Nanobody mutations against a Deferrisoma camini tail protein

The target was a tail protein from Deferrisoma camini, possibly a single domain of it. Its site comprised an exposed strand edge and the neighboring loops. All structures and binding outcomes here came from computation rather than measurement.

Target sequence: MPDFKELGDITVQPGDLTVPYTFGLPACSSAIANDGSIPYGTTISSVVVTAEKADGTVATGLVASSSVASNVVTVNLTYPSTGDGTYHLEFVCTLNTGAKIEFDFNRVKVRDR

Starting nanobody sequence: QVQLQESGGGLVQPGGSLRLSCAASGDTSGIYEWGWYRQSPGKQRELVATIYSNGMKAHVYSVKGRFTISRENAKNAWYLQMNSLKPEDTGVYYCHARDYDDTHSWGQGTQVTVSS

Here is the predicted structure of the unmutated complex.
């Protein structure tokens, strides 16, 4: 049984301090397997994490910072100035080869109470 | 055993659209990853887009805003909607599935050609 990190809903409430969340991005186990989105033998050199509201409108303040180590992205989230709603995160990863792969996560719930 | 069959490839002019479909048959109960890969002439097969059972999606950045992956669980099918096609999108497109036993299934491929 392959293991992968399964993320449920992330909830952000007013008054919360900035809280880290980790995202394990799927990487290939071998050059032949093609069993992940990150090619075997490549590394993520950098990540840019942005957010938008699920309705397509502007998101401001949700992503305080982000970092990557190996295939794990850490995103520091805080209550956004654009308020309650469902938010989508976009992770634009630049690989050491120069190629870019984007991962999208659509389960960030921001709610008052 | 899971068998995958692609359809929807073809020849299209730049700026055009195609919709690829993948139908799965056999024991599909353990699949948690549904994807599309492509192989361009002279290059290795590369990821185009993948959707995971937890709702996460991935795509190569060059298709952002142009290609959309979707899944129809009731039909054991998933799709790649390809808009604003460019000559560099030309290649053989393969559907892909991965199950919890780490078994990978691949279709035979469908040709997509974008040429004026």
């Amino acid at each position: 049984m392959p293991d992968f990190k399964e993320l449920g809903d992330i909830t952000v409430q007013p008054g919360d301090l900035t809280v880290p969340y980790t995202f394990g991005l799927p990487a290939c186990s071998s050059a032949i397997a093609n069993d992940g989105s990150i090619p075997y033998g490549t590394t993520i050199s950098s990540v840019v994490v942005t957010a938008e509201k699920a309705d397509g409108t502007v998101a401001t303040g949700l992503v305080a910072s982000s970092s990557v180590a190996s295939n794990v992205v850490t995103v520091n989230l805080t209550y956004p100035s654009t308020g309650d709603g469902t938010y989508h995160l976009e992770f634009v990863c630049t690989l050491n080869t120069g190629a870019k792969i984007e991962f999208d996560f659509n389960r960030v719930k921001v709610r008052d109470r | 055993q899971v068998q995958l069959q692609e359809s929807g490839g073809g020849l299209v002019q730049p700026g055009g659209s195609l919709r690829l479909s993948c139908a799965a048959s056999g024991d599909t109960s353990g699949i948690y990853e549904w994807g599309w890969y492509r192989q361009s002439p002279g290059k290795q097969r590369e990821l185009v887009a993948t959707i995971y059972s937890n709702g996460m999606k991935a795509h190569v950045y060059s298709v952002k805003g142009r290609f959309t992956i979707s899944r129809e669980n009731a039909k054991n099918a998933w799709y790649l909607q390809m808009n604003s096609l460019k000559p560099e999108d030309t290649g053989v497109y393969y559907c892909h599935a991965r199950d919890y036993d780490d078994t990978h299934s691949w279709g035979q491929g469908t040709q997509v050609t974008v040429s004026s």

Numbering ran sequentially along each chain, not by an antibody scheme. At the start, binder residues 57 to 61 paired backbones with target Lys100 to Asp104, while CDR3 lay against target Asp35. Each trial mutated the best binder so far, called the template, and was compared with it.

Trial 1. p.Ser53Asn/p.Asp101Glu changed a CDR2 and a CDR3 residue, neither in steady contact with the target. The variant was annotated as affinity-preserving in the prediction, and the template stayed. Asn53 only grazed target Lys5 and Glu101 found no partner, so both probably contributed little.

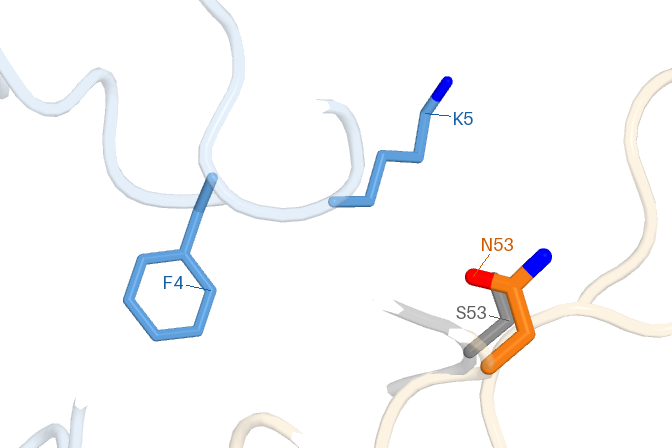
p.Ser53Asn near target Phe4 and Lys5, with the old side chain gray, the new one orange and target residues blue. In every panel, a dashed line is a polar contact in that particular model; the text goes by what most predictions agree on, which may be fewer bonds.

Trial 2. p.Ala58Lys/p.His59Ala/p.Asp101Tyr/p.His104Arg altered CDR2 and CDR3. Ala58, His59 and His104 had rested on target Phe103, Glu102 and Asp35 respectively; Asp101 had no partner. The set appeared detrimental to predicted binding. Lys58 added target Ile101 and Arg104 moved to target Asn34, but Ala59 kept only its backbone bond. That lost packing, or lost hydrogen bonds from binder Tyr52 and Arg98, may have been responsible.

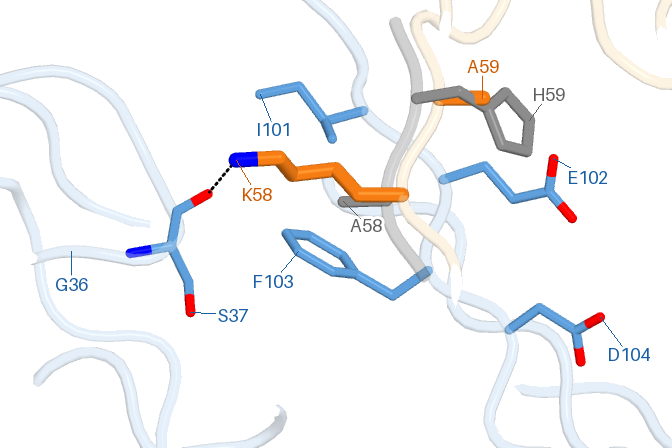
p.Ala58Lys/p.His59Ala beside target Ile101, Glu102 and Phe103.

Trial 3. In CDR3, p.Arg98Leu/p.Asp102Gly replaced an arginine hydrogen-bonded to the backbone of target Asp35 and an aspartate close to that same acid. The pair helped modelled binding and became the template. Neither new residue touched the target steadily, but binder Tyr52 gained target Phe103 and binder Ser53 bonded to the target Lys5 backbone. Relief of like-charge repulsion was a plausible, unisolated cause.

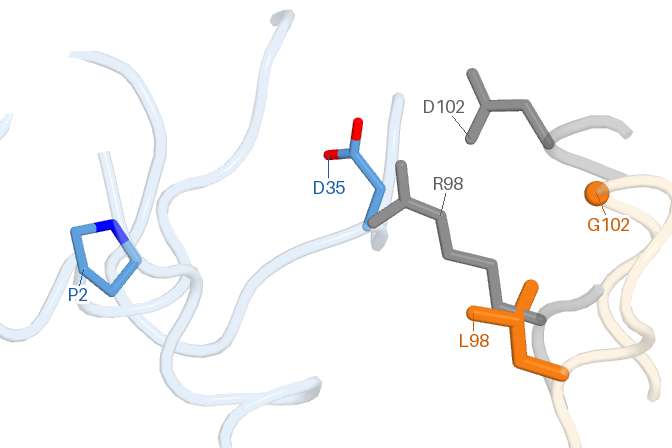
p.Arg98Leu/p.Asp102Gly with target Pro2 and Asp35.

Trial 4. p.Tyr52Asp/p.Asn54Val changed CDR2. Tyr52 had packed against target Phe4, Lys5, Pro26 and Phe103 and bonded to target Ser37; Asn54 had bonded to the target backbone at Phe4, Lys5 and Leu7. The variant was predicted to be strongly affinity-lowering. The pose shifted, leaving Asp52 brushing target Lys5 and Val54 on target Arg107. Losing both an aromatic surface and a hydrogen-bonding amide probably loosened the N-terminal loop contact.

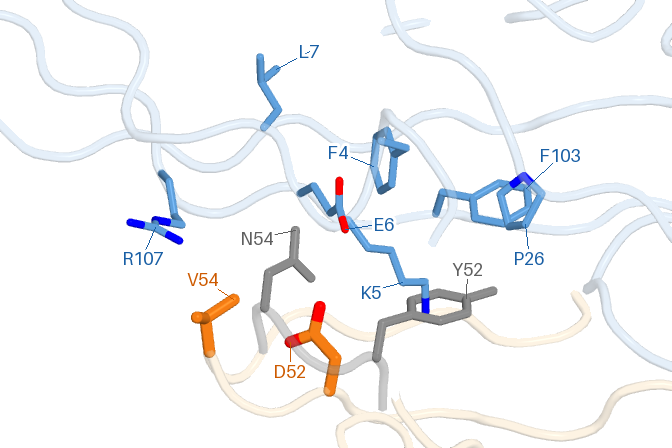
p.Tyr52Asp/p.Asn54Val among target Phe4, Lys5, Leu7 and Arg107.

Trial 5. p.Tyr52Glu/p.Met56Asn replaced the same tyrosine and a CDR2 methionine lying against target Phe4 and Phe105 to Arg107. The pair appeared highly detrimental to computed binding. In a shifted pose, Asn56 still touched both phenylalanines, but Glu52 held only target Lys5. An acid likely suited the ring's largely nonpolar surroundings poorly.

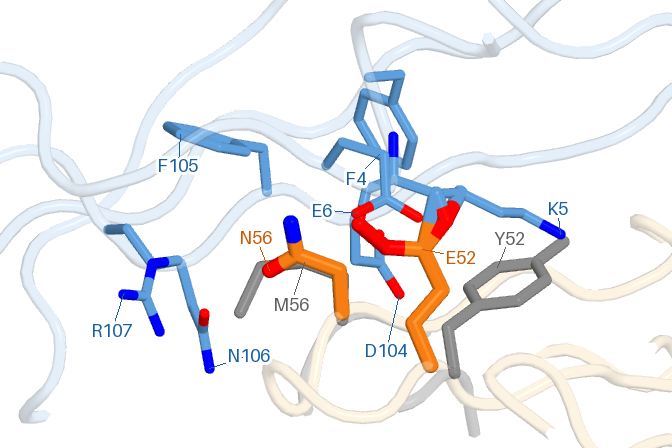
p.Tyr52Glu/p.Met56Asn with target Phe4, Lys5 and Phe105.

Trial 6. p.Tyr52Trp/p.His59Ile exchanged the ring between the target's loops and the histidine lying on target Glu102. The mutations hurt predicted binding. Trp52 kept target Phe4, Lys5 and Pro26 but lost Phe103 and the Ser37 bond, while Ile59 retained only backbone pairing. Aromatic character alone may not have been enough at 52, though either mutation could have been the cause.

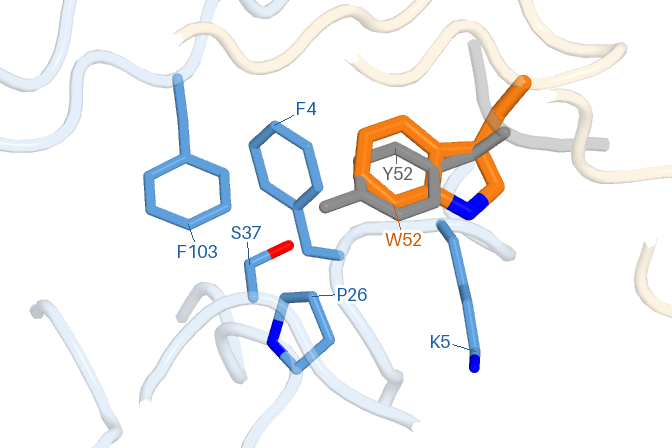
p.Tyr52Trp among target Phe4, Lys5, Pro26, Ser37 and Phe103.

Trial 7. p.Tyr52Trp/p.Ser53Tyr/p.Ala58Ser/p.His59Asn combined that tryptophan with changes to CDR2 residues that had touched target Lys5, Phe103 and Glu102, in that order. The variant was annotated as sharply affinity-lowering in the model. Ser58 and Asn59 added hydrogen bonds to target Ser37 and Glu102, while Trp52 again missed target Phe103 and Tyr53 lacked the serine's bond. These contacts did not explain so large a drop.

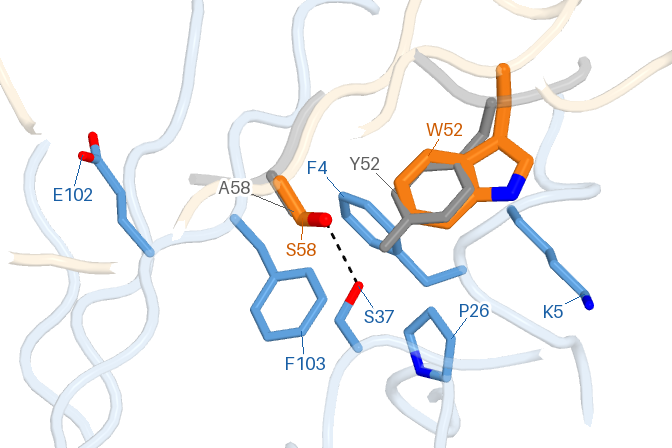
p.Tyr52Trp/p.Ala58Ser near target Phe4, Ser37 and Phe103.

Trial 8. p.Tyr52Asp/p.Ser53Glu/p.Met56Gln/p.His104Gly replaced CDR2 residues gathered around target Phe4 and Lys5, plus a CDR3 histidine resting on target Asn34. The set appeared severely detrimental to predicted binding. No reliable pose emerged, so new contacts could not be read; removing so much packing surface was a possible reason.

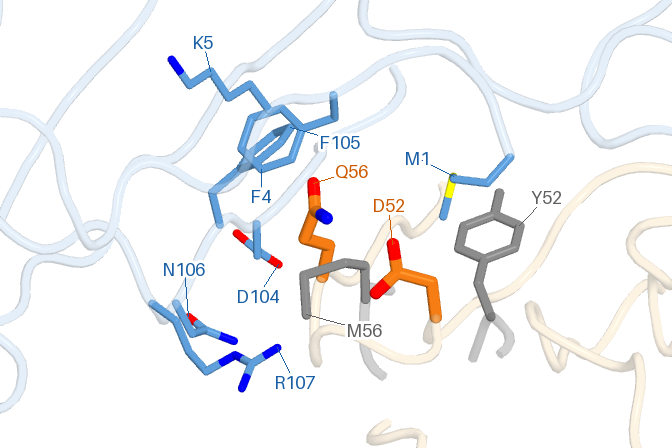
p.Tyr52Asp/p.Met56Gln with target Phe4, Lys5 and Phe105.

Trial 9. p.Glu33Asp/p.Ser53Tyr/p.His59Tyr/p.His104Gln spanned all three CDRs. Glu33 had formed a salt bridge with target Lys5 and Ser53 had bonded to its backbone; His59 and His104 had lain on target Glu102 and Asn34. The combination helped computed binding and was carried forward. Asp33 kept the bridge, Tyr53 skimmed target Lys5 and Tyr59 kept backbone pairing. Gln104 bonded to target Asn34 and the backbone of target Ile32 and Ala33, suggesting that a flexible amide suited this loop, although it was not tested alone.

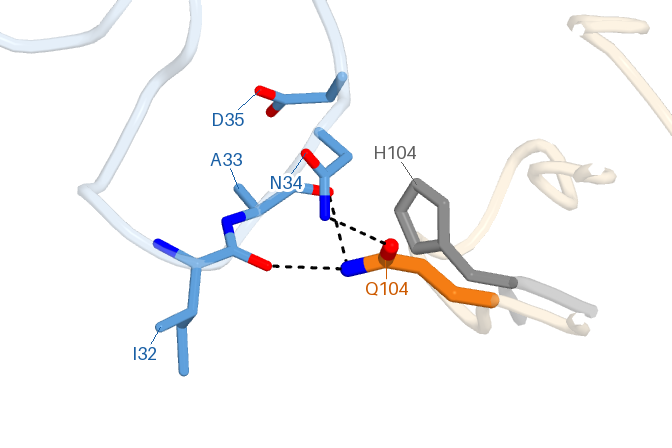
p.His104Gln beside target Ile32, Ala33 and Asn34.

Trial 10. p.Asn54Asp/p.Leu98Met changed the amide bonded to the target's N-terminal backbone and a leucine now touching target Asp35. The variant was predicted to be strongly affinity-lowering. Met98 reached target Asn34 as well, but Asp54 kept only a backbone bond to target Arg107, and binder Asp33 lost its salt bridge. Aspartate matches asparagine in shape but lacks its side-chain donor, which the target's backbone carbonyls probably required.

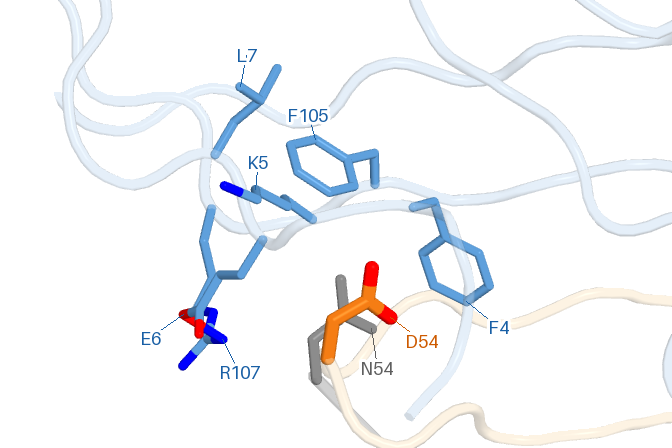
p.Asn54Asp with target Phe4, Lys5, Leu7 and Arg107.

Trial 11. p.Tyr52Glu/p.Asn54Trp replaced the ring packed on target Phe4 and the amide bonded to its backbone. The pair appeared highly detrimental to modelled binding. The complex could not be placed with confidence; a bulky indole presumably could not reproduce the asparagine's close bonding, nor glutamate the tyrosine's packing.

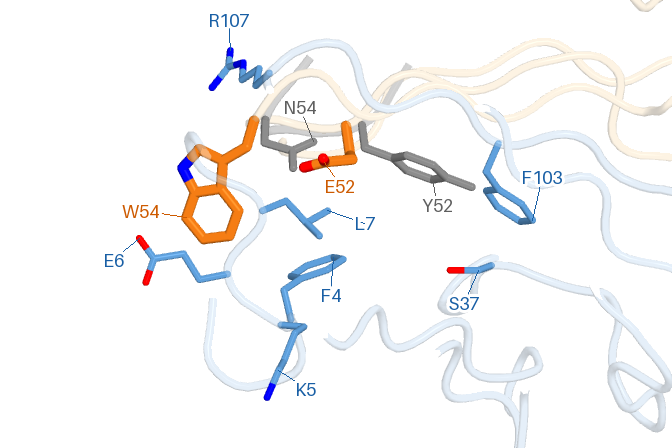
p.Tyr52Glu/p.Asn54Trp near target Phe4, Lys5 and Leu7.

Trial 12. p.Asp33Lys/p.Lys57Ile/p.Leu98Arg/p.Gln104Glu changed the partners of target Lys5, Asp104, Asp35 and the Ile32 to Asn34 stretch, respectively. The set neither helped nor hurt predicted binding appreciably, and the template stayed. Lys33 traded its salt bridge for a bond to the target Asn34 backbone, Arg98 rested on target Asp35, and Glu104 still bonded to target Asn34. Ile57 preserved the strand pairing, which needs only main-chain atoms. Gains and losses may have cancelled.

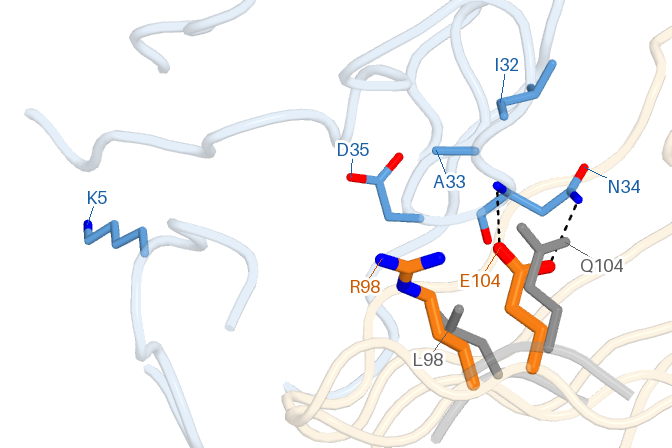
p.Leu98Arg/p.Gln104Glu beside target Ala33, Asn34 and Asp35.

Trial 13. p.Met56Asn/p.Tyr59His altered the methionine lying on target Phe4 and Phe105 to Arg107, and the tyrosine backbone-paired with target Glu102. The variant was annotated as affinity-enhancing in the prediction and became the template. Asn56 kept both phenylalanines and added a bond to the target Phe4 backbone, while the restored His59 packed on target Glu102. Either could have helped, and the result pointed to Glu52 as the likelier problem in trial 5.

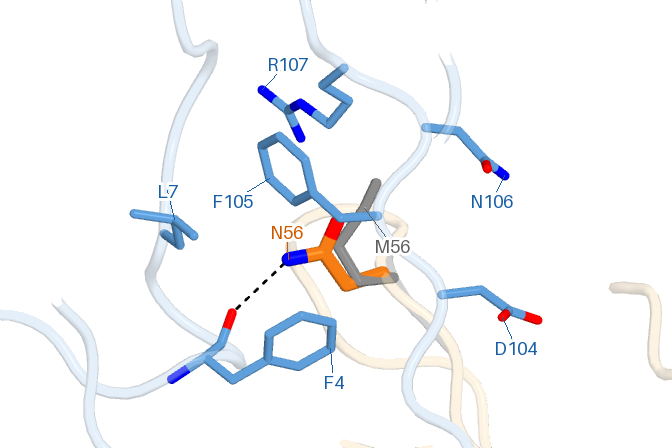
p.Met56Asn with target Phe4, Phe105 and Arg107.

Trial 14. p.Tyr52Arg/p.Asn54Asp replaced the ring packed on target Phe4 and Lys5 and the amide bonded to that loop's backbone. The pair appeared severely detrimental to computed binding. The pose moved, Arg52 and Asp54 made only glancing contacts, and binder Asn56 lost target Phe4. A positive charge seemed no better a substitute for the ring than a negative one, though Asp54 confounded the comparison.

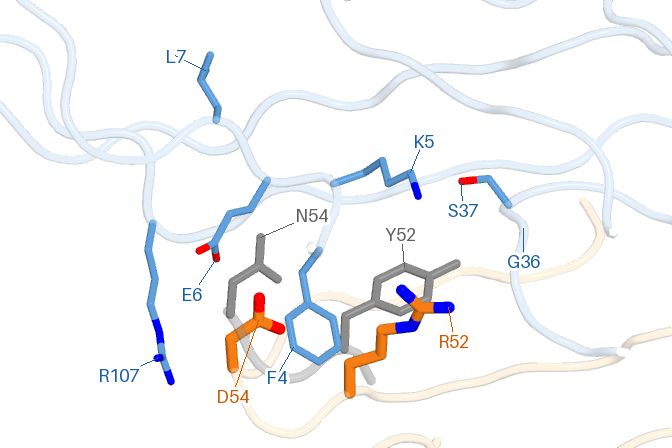
p.Tyr52Arg/p.Asn54Asp near target Phe4, Lys5 and Arg107.

Trial 15. p.Asp33Glu/p.Asn56Met/p.Leu98Glu/p.Gln104His restored three starting residues and added an acid in CDR3. Asp33 had bridged to target Lys5, Asn56 and Gln104 had bonded to the target backbone, and Leu98 had made only light contact. The set greatly hurt predicted binding. Glu98 took over the salt bridge from position 33, while Met56 and His104 packed without hydrogen bonding. Losing those bonds probably mattered, though the acid near target Asp35 may have contributed.

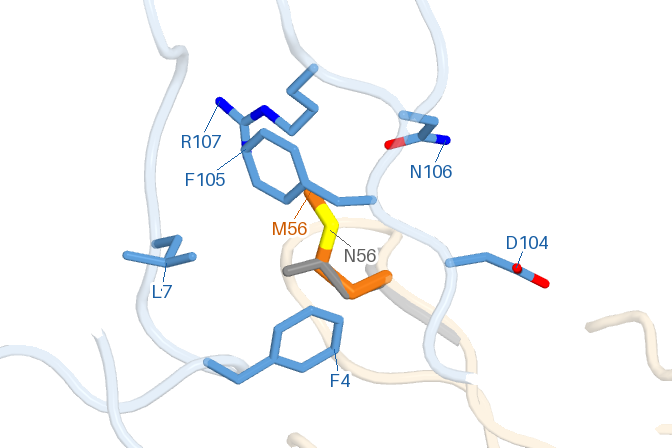
p.Asn56Met with target Phe4, Phe105 and Arg107.

Trial 16. p.Tyr32Gln/p.Tyr52Glu replaced a CDR1 tyrosine grazing target Glu6 and the CDR2 tyrosine on target Phe4 and Lys5. The variant was modelled as strongly affinity-lowering. Gln32 had no steady partner, Glu52 kept only target Lys5, and the unchanged binder Asn54 lost its bonds to target Phe4 and Leu7. This suggested that Tyr52 also helped position its neighbor.

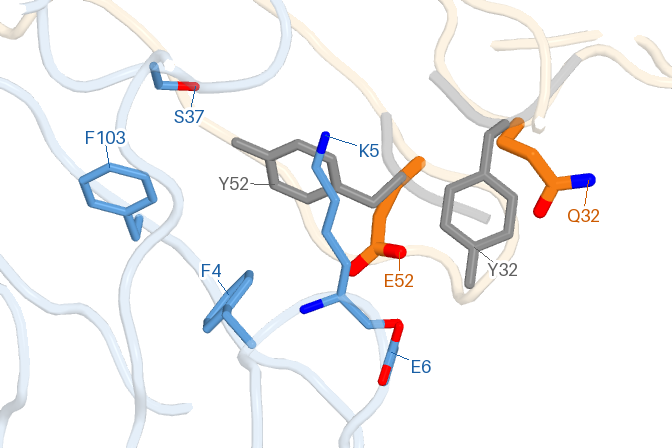
p.Tyr32Gln/p.Tyr52Glu with target Phe4, Lys5 and Glu6.

Trial 17. p.Asn56Asp/p.Gln104Tyr replaced the amides bonded to the target backbone at Phe4 and at Ile32 and Ala33. The pair appeared highly detrimental to predicted binding. Asp56 left target Phe4 and bonded to the target Asn106 backbone, Tyr104 merely rested on target Ala33, and binder Asn54 again lost bonds. Disruption of the polar network on both loops was the likely reason.

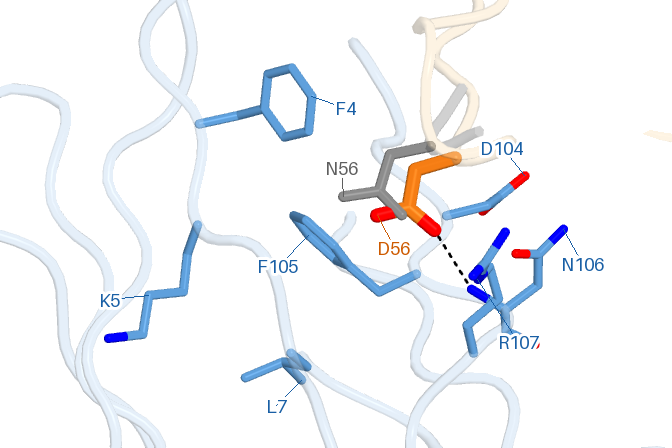
p.Asn56Asp among target Phe4, Phe105 and Asn106.

Trial 18. p.Asp33Pro/p.Tyr52Pro replaced the acid bridging to target Lys5 and the ring packed on target Phe4 and Lys5. The mutations greatly hurt computed binding. No dependable pose was obtained; proline offered neither charge nor aromatic surface and may also have distorted the binder's backbone.

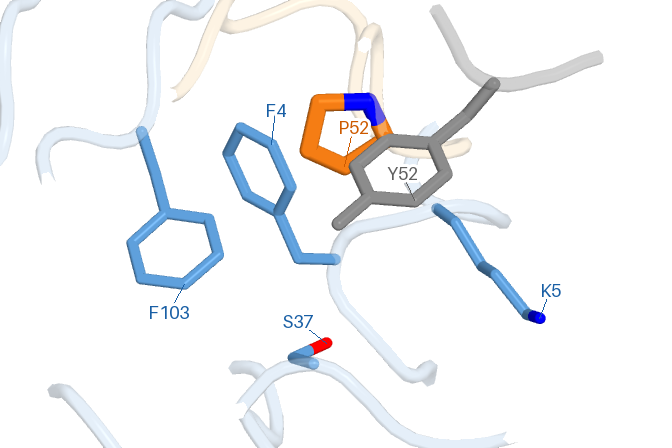
p.Tyr52Pro, laid onto the earlier design's pose, near target Phe4 and Lys5.

The best design came from trial 13 and carried p.Glu33Asp/p.Ser53Tyr/p.Met56Asn/p.Arg98Leu/p.Asp102Gly/p.His104Gln. Its predicted binding was far better than that of the starting nanobody, with a confidently modelled interface.

Final sequence: QVQLQESGGGLVQPGGSLRLSCAASGDTSGIYDWGWYRQSPGKQRELVATIYYNGNKAHVYSVKGRFTISRENAKNAWYLQMNSLKPEDTGVYYCHALDYDGTQSWGQGTQVTVSS

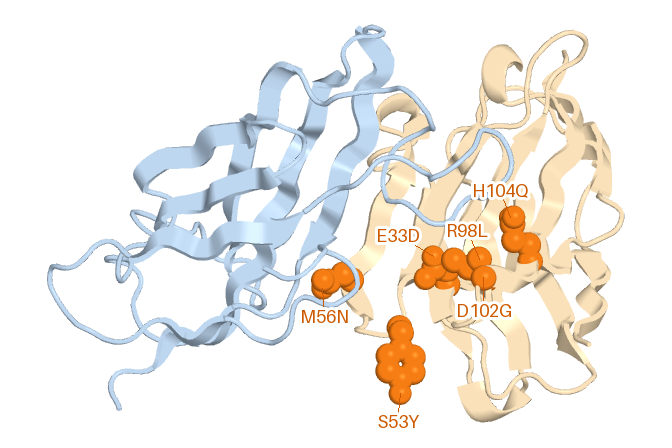
The final complex, with the target pale blue, the binder pale orange and side chains differing from the start as orange spheres.

The predictions favored a binder that paired with the target strand and held both neighboring loops. Binder Lys57, His59 and Tyr61 supplied the backbone pairing, supported by Ala58 on target Phe103, Tyr61 on target Val92, and Lys64 bridging to target Glu90 and Glu102. For the target's N-terminal loop, they favored tyrosine at binder 52 for packing and asparagine at 54 and 56 for backbone hydrogen bonds. Binder Asp33 added a salt bridge to target Lys5, though this seemed replaceable. For the target's Ile32 to Asp35 loop, they favored glutamine at binder 104, with glutamate tolerated in one combination, and no acid at binder 102.

The predictions disfavored every tested replacement of binder Tyr52 or Asn54, along with aspartate at 56 and a return to a ring at 104. Because mutations always came in groups, these preferences remained inferences.